User: The target is a phosphopantetheine-binding protein from Streptomyces.

Target sequence: MTDQQSSHNADGLYGRLIRLLGRRYHLETAQLTPDATFADLGLDSLAVEELLFIMPDVFGITTDEIPERGMTLGQLADWLRERGARS

Starting nanobody, numbered sequentially along the chain: QVQLQESGGGLVQPGGSLRLSCAASGFTSDIRYVGWFRQAPGKEREFVAASLVARGLTNYADSVKGRFTISTDNAKNTVYLQMNSLNSGDTAVYYCAAKGGGLRRLFSPSEWDYWGQGTQVTVSS

The two are predicted to dock like this:
């Protein structure tokens, strides 16, 4: 049972996020740390824009706001969770 | 100067389909996004669909997901909106739109730089 009532919900959502990134961009799990930015992962500007464009839809959130491009992966997971994304 | 012209609107029965086209010309600027908005009488213009052109990625308003499809033919500078399973809530003037860079709010009409004149879609009562 996922613990949906603790701050560790970001861990489940974070897990989904890094699996998406790893599959989509062929990145190793060791690269996908909470402190990494898209630049740290070697993603070009179009790839970053692509990802930031679709993330609200991919994670089932209802927002027109595009996430900030400078977020770390940890911050992005928090941003998604604050907007109702499910782990 | 970018110019956009919609076509393909008309009268359709509930459950029916229409395909809208948007002919684009004057793409001398760096257009990154194309999209469709609609406006029903007495309502504000609302987002329908958008595409990030270089990757063909799409986003849809919740009310049209699964029923509408945005696509592009870059060789012909044309944007399409395939509308299926139409209902009375889809009756509106449909507008094609385009944006260069710097989009922050996908659903906000004020963020989009270029607009067509619109084409009427009427789902019969």
């Amino acid at each position: 049972m996922t613990d949906q009532q603790s701050s560790h919900n970001a861990d489940g959502l974070y897990g989904r996020l890094i699996r998406l990134l790893g599959r989509r961009y062929h990145l190793e799990t060791a690269q996908l740390t909470p402190d990494a930015t898209f630049a740290d992962l070697g993603l070009d500007s179009l790839a970053v824009e692509e990802l930031l464009f679709i993330m609200p839809d991919v994670f089932g959130i209802t927002t027109d706001e595009i996430p900030e491009r400078g977020m770390t992966l940890g911050q992005l997971a928090d941003w998604l969770r604050e907007r109702g994304a499910r782990s | 100067q970018v110019q956009l012209q919609e076509s393909g609107g008309g009268l359709v029965q509930p459950g029916g389909s229409l395909r809208l086209s948007c002919a684009a010309s004057g793409f001398t600027s760096d257009i990154r996004y194309v999209g469709w908005f609609r406006q029903a009488p007495g309502k504000e213009r609302e987002f329908v669909a958008a595409s990030l052109v270089a990757r063909g990625l799409t986003n849809y308003a919740d009310s049209v997901k699964g029923r509408f499809t945005i696509s592009t033919d870059n060789a012909k500078n044309t944007v399409y909106l395939q509308m299926n399973s139409l209902n009375s809530g889809d009756t509106a003037v449909y507008y094609c739109a385009a944006k260069g860079g710097g989009l922050r709010r996908l659903f906000s009409p004020s963020e989009w730089d270029y607009w067509g004149q619109g084409t009427q879609v009427t789902v019969s009562s």

All structures and outcomes here are computational predictions, not experimental measurements.

Does mutating the binder with L52I and R104L improve binding?

Reply: No, predicted binding is worse. In the starting design, Leu52 in CDR2 rests against the target's Glu50 and Phe53, and Arg104 in CDR3 makes a backbone hydrogen bond with the target's Ile66. The variant has no reliable pose, so it is unclear which mutation matters.

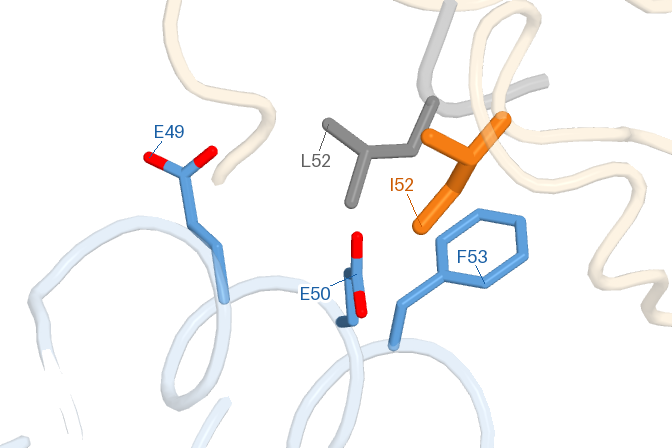
L52I near the target's Glu49, Glu50 and Phe53, with the old side chain gray, the new one orange and target residues blue. In every panel, a dashed line is a polar contact in that particular model; the text goes by what most predictions agree on, which may be fewer bonds.

User: I'm worried F107H might wreck binding. Should I be?

Reply: No, it seems to leave predicted binding about the same. Phe107 in CDR3 lies against the target's Asp64, and histidine keeps that contact, perhaps because it is also a flat ring. The starting design stays.

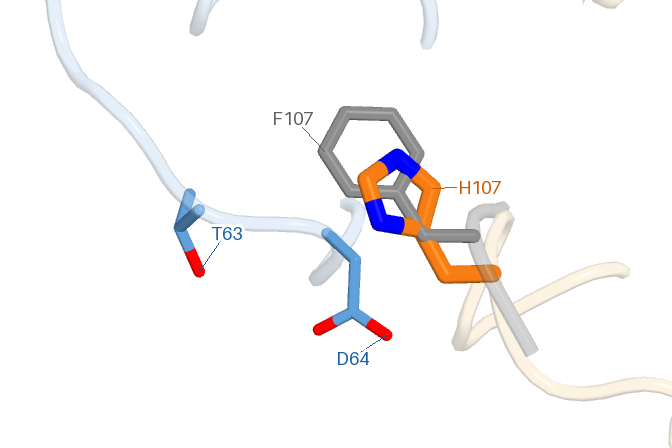
F107H beside the target's Thr63 and Asp64.

User: Explain what T58L with R105K does to binding.

Reply: It greatly impairs predicted binding, leaving no dependable pose. Thr58 in CDR2 only grazes the target's Phe53, whereas Arg105 in CDR3 contacts the target's Asp64 and Glu65 and forms a salt bridge with Asp64. Lysine keeps the charge but lacks arginine's broad hydrogen-bonding tip. That may matter, though T58L could also be responsible.

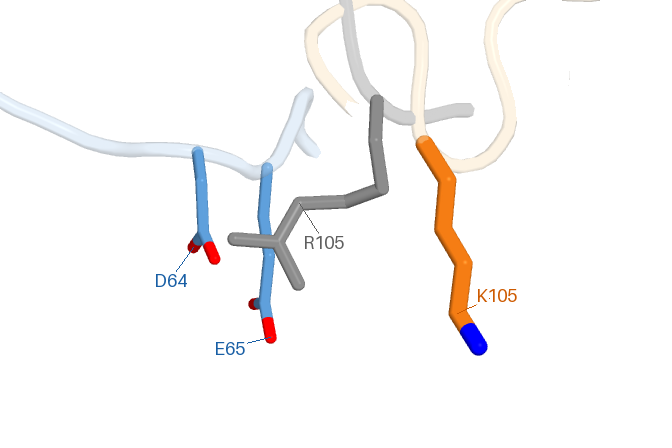
R105K with the target's Asp64 and Glu65.

User: Does the R32I, G101Y variant bind more tightly than the best design so far?

Reply: Yes, it is predicted to bind more tightly. Arg32 in CDR1 forms a salt bridge with the target's Glu49 but sits near the target's like-charged Arg69. Isoleucine gives up both and hardly reaches Glu49. In CDR3, Gly101 has no lasting contact, while tyrosine settles against the target's Ser45 and Glu49. Added surface and reduced repulsion could both contribute. Both mutations carry forward.

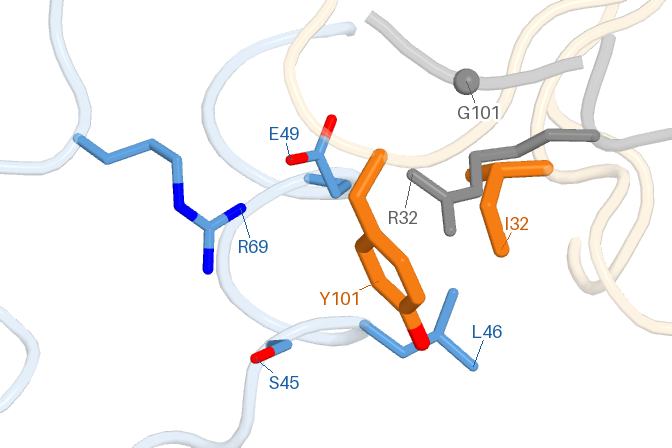
G101Y and R32I near the target's Ser45, Leu46, Glu49 and Arg69.

User: Does L52P with L103E help or hurt?

Reply: It hurts predicted binding badly, and no convincing pose emerges. Leu52 now covers the target's Glu49, Glu50 and Phe53, and Leu103 in CDR3 touches the target's Ile66. Proline could distort CDR2, while glutamate puts a negative charge near an acidic target loop.

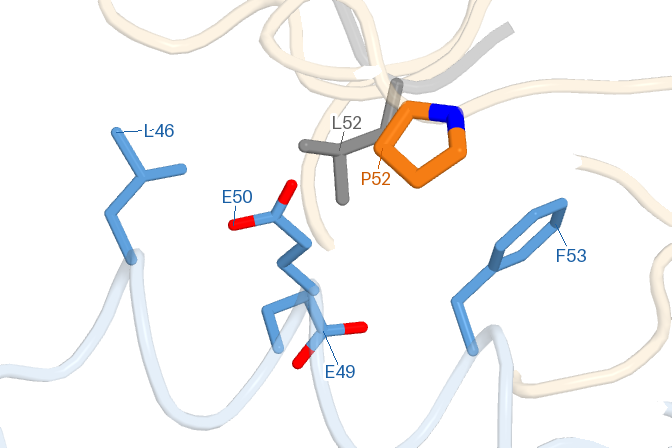
L52P among the target's Leu46, Glu49, Glu50 and Phe53.

User: True or false: R104F with W112Y makes this a weaker binder.

Reply: False, it is predicted to become stronger. Phe104 keeps the backbone hydrogen bond to the target's Ile66 and still lies against the target's Glu68, although arginine's salt bridge there and its extra bond to Ile66 are gone. The binder's Leu103 gains a backbone hydrogen bond to the target's Arg69. Position 112 in CDR3 makes no stable target contact with either residue. The pair may seat the loop better, and both are kept.

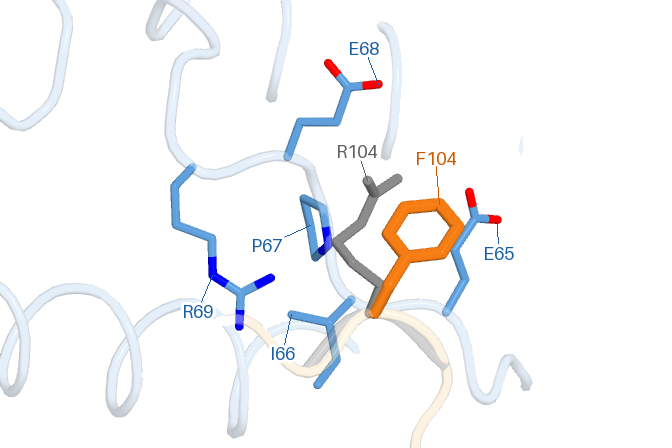
R104F along the target's loop from Glu65 to Arg69.

User: Does A50G with L57E improve binding?

Reply: No, predicted binding is far worse, with no trustworthy pose. In CDR2, Ala50 just brushes the target's Phe53, while Leu57 sits against the target's Glu50, Phe53 and Ile54. Glutamate there plausibly spoils a hydrophobic contact and repels Glu50, and glycine may loosen the strand.

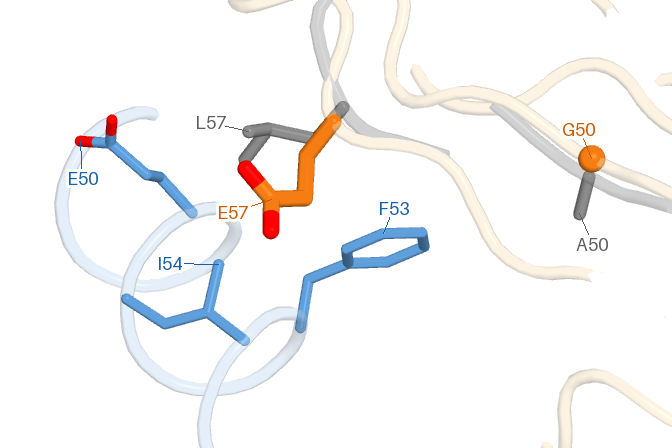
L57E and A50G, laid onto the earlier design's pose, near the target's Glu50, Phe53 and Ile54.

User: I'm worried about combining L52I and L103E. Should I be?

Reply: Yes, binding is predicted to worsen sharply, and the pose is uncertain. Isoleucine branches nearer the backbone than Leu52 and may fit the target's Glu49, Glu50 and Phe53 poorly. Glutamate replaces Leu103's nonpolar side chain beside the target's Ile66. Both mutations have appeared in weaker designs, but neither alone.

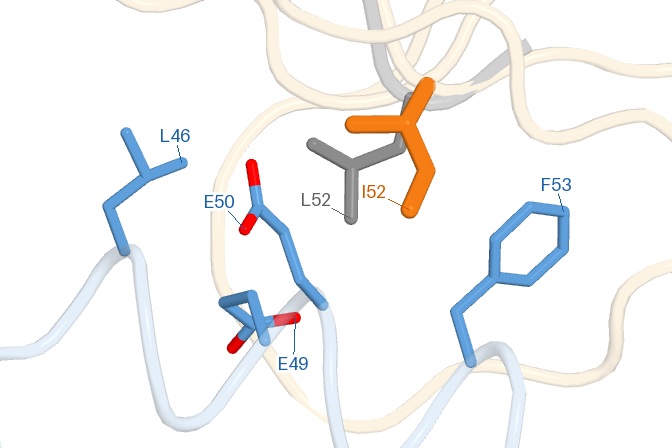
L52I beside the target's Leu46, Glu49, Glu50 and Phe53.

User: Explain what L106R with F107L does.

Reply: It severely impairs predicted binding. In CDR3, Leu106 and Phe107 each make a backbone hydrogen bond with the target's Asp64, and both bonds disappear, as does Arg105's salt bridge to it. Arg106 retains leucine's contact with the target's Phe53 and adds Pro56, Leu107 still touches Asp64, and the binder's Ala50 now meets Phe53. Those contacts apparently cannot replace the polar grip on Asp64.

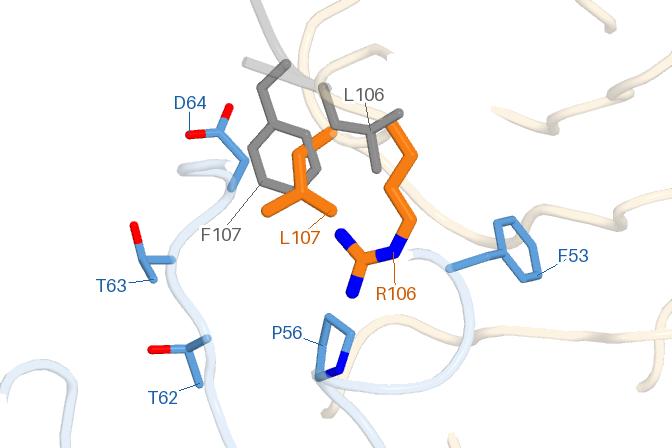
L106R and F107L near the target's Phe53, Pro56, Thr62, Thr63 and Asp64.

User: Does the Y33R, Y101N variant bind more tightly than the best design so far?

Reply: No, predicted binding is much weaker, without a credible pose. Tyr33 in CDR1 hydrogen-bonds to the target's Glu49 and leans on its Phe53, while Tyr101 covers the target's Ser45 and Glu49. Losing both rings probably removes packing that a positive charge near Glu49 cannot make up for.

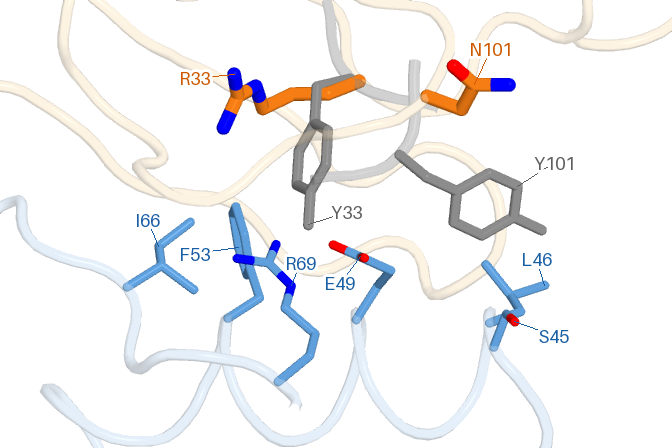
Y33R and Y101N, laid onto the earlier design's pose, around the target's Ser45, Glu49 and Phe53.

User: Does Y33K with F107E help or hurt?

Reply: It hurts greatly in the predictions, which settle on no clear pose. Lysine lacks the ring that Tyr33 lays against the target's Glu49 and Phe53. Glutamate replaces Phe107 right beside the target's Asp64, where the like charges could repel. Either might account for the loss.

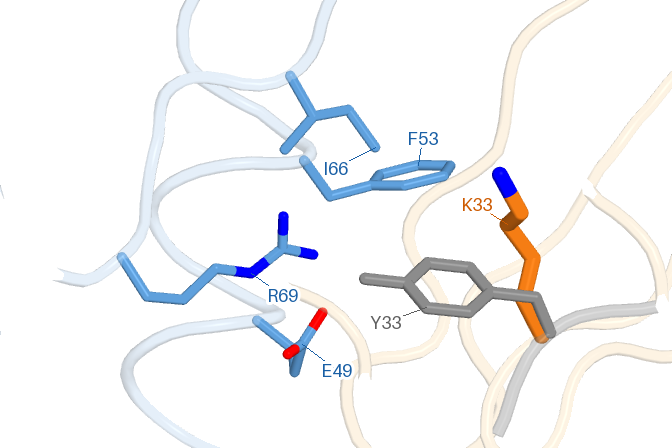
Y33K, laid onto the earlier design's pose, with the target's Glu49, Phe53, Ile66 and Arg69.

User: True or false: L103P weakens the binder.

Reply: False, predicted binding strengthens. Proline trades Leu103's contact with the target's Ile66 and backbone bond to Arg69 for packing against the target's Pro67 and Glu68. The binder's Tyr101 now reaches Arg69 and its Phe104 packs against Ile66, though its Asn59 leaves the target's Phe53. Proline's rigid ring may hold CDR3 in a shape that suits this loop. This becomes the best design so far.

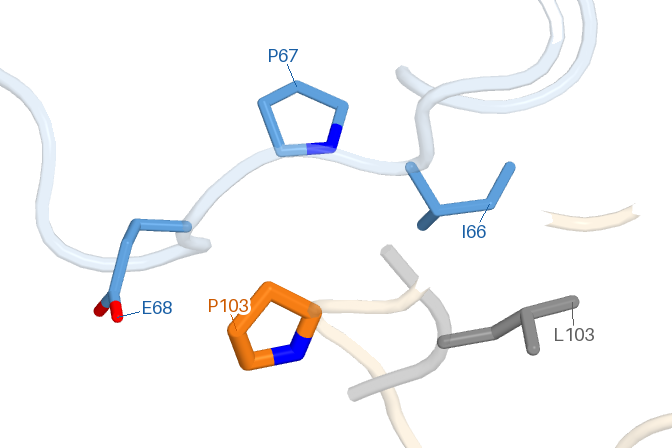
L103P by the target's Ile66, Pro67 and Glu68, with the old binder laid onto the new pose.

User: Does I32N improve binding?

Reply: No, it makes predicted binding far worse. Both residues only skim the target's Glu49, so direct contact doesn't explain it. However, the binder's Tyr33 loses the target's Ile66, and its Pro103 loses the target's Pro67, suggesting that isoleucine supports the surrounding loops.

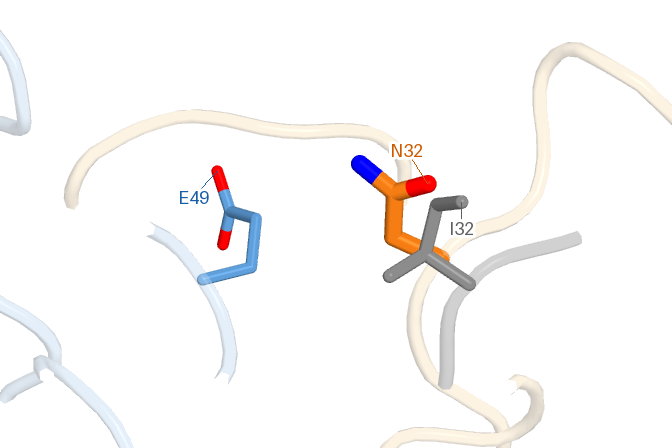
I32N near the target's Glu49.

User: I'm worried L52R with L57F might wreck binding. Should I be?

Reply: Yes, a large drop is predicted, with no reliable pose. Both leucines press against the target's Glu50 and Phe53, and Leu52 also meets its Glu49. Arginine might seem suited to those acids, but one or both bulkier replacements may crowd the patch.

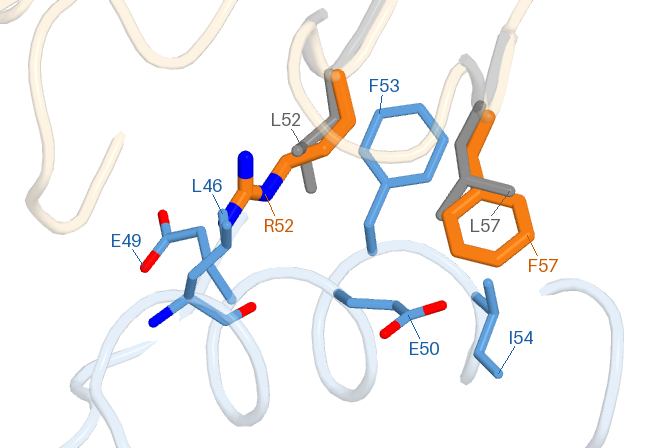
L52R and L57F, laid onto the earlier design's pose, near the target's Glu49, Glu50, Phe53 and Ile54.

User: Explain what Y33F does to binding.

Reply: It strongly impairs predicted binding and leaves the pose unresolved. Tyr33 contacts the target's Glu49, Phe53 and Ile66 and hydrogen-bonds to Glu49. Phenylalanine keeps the ring and removes only the hydroxyl, which points to that hydrogen bond as an anchor.

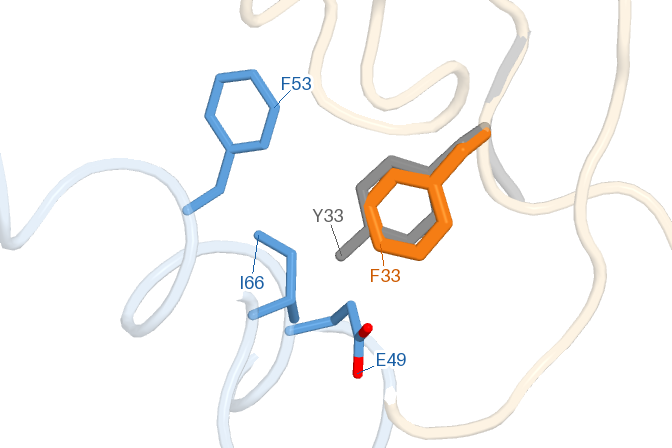
Y33F, laid onto the earlier design's pose, among the target's Glu49, Phe53 and Ile66.

User: Does the Y101R, P103I variant bind more tightly than the best design so far?

Reply: No, it is predicted to bind far more weakly. Arg101 still touches the target's Ser45 and Glu49 and adds a hydrogen bond to Ser45, but loses tyrosine's contact with Arg69. Ile103 makes a backbone bond to the target's Arg69 in place of proline's packing on Pro67 and Glu68. The binder's Tyr33 and Phe104 also stop packing against the target's Ile66, and its Leu106 against Asp64. The new bonds seem not to offset the looser fit.

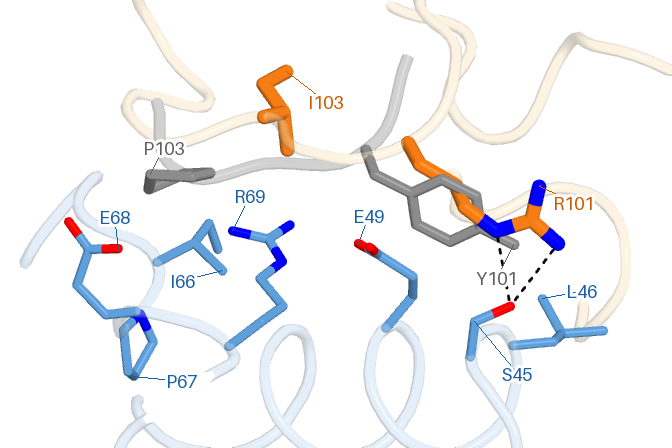
Y101R and P103I near the target's Ser45, Glu49, Pro67, Glu68 and Arg69.

User: Does G102R help or hurt?

Reply: It hurts predicted binding heavily, and no firm pose remains. Gly102 in CDR3 hydrogen-bonds through its backbone to the target's Glu49. That close approach may leave no room for arginine, or may need a backbone shape that favors glycine.

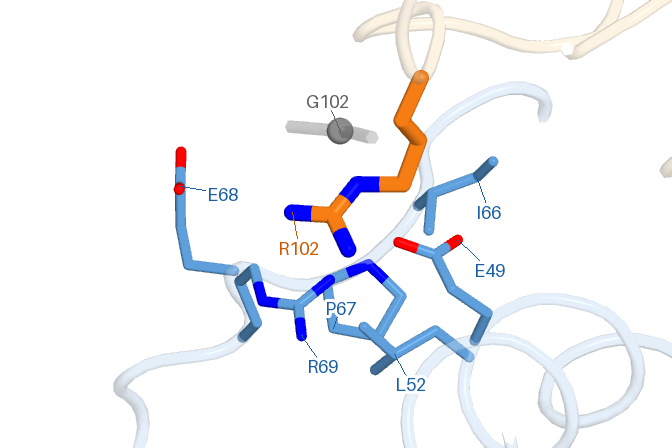
G102R near the target's Glu49, Leu52 and Ile66 through Arg69.

User: Which design is best overall, and what does this target want?

Reply: The best carries R32I, G101Y, L103P, R104F and W112Y. It is predicted to bind far better than the starting nanobody, with a well-defined interface.

Final sequence: QVQLQESGGGLVQPGGSLRLSCAASGFTSDIIYVGWFRQAPGKEREFVAASLVARGLTNYADSVKGRFTISTDNAKNTVYLQMNSLNSGDTAVYYCAAKGYGPFRLFSPSEYDYWGQGTQVTVSS

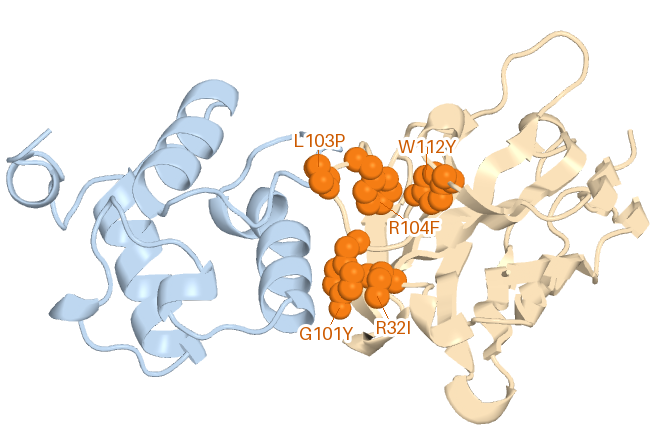
The final complex, with the target pale blue, the binder pale orange and side chains that differ from the start as orange spheres.

On the target's helical face, the predictions favor surrounding Glu49 with the binder's Tyr33 hydroxyl, Gly102 backbone and Tyr101 ring, with nonpolar Ile32 nearby. The binder's Leu52 and Leu57 cover the target's Glu50 and Phe53, while its Arg55 pairs with Glu50.

Along the target's loop, they favor rigid Pro103 against Pro67 and Glu68, backbone hydrogen bonds from Phe104 to Ile66 and from Leu106 and Phe107 to Asp64, and Arg105 bridging Asp64 and Glu65. Binder position 107 also tolerates histidine.

Single mutations argue against removing Tyr33's hydroxyl, putting arginine at 102 or putting asparagine at 32. Paired mutations, less conclusively, argue against replacing the CDR2 leucines or Arg105, adding glutamate near the target's acidic residues, and trading close packing for positive charge.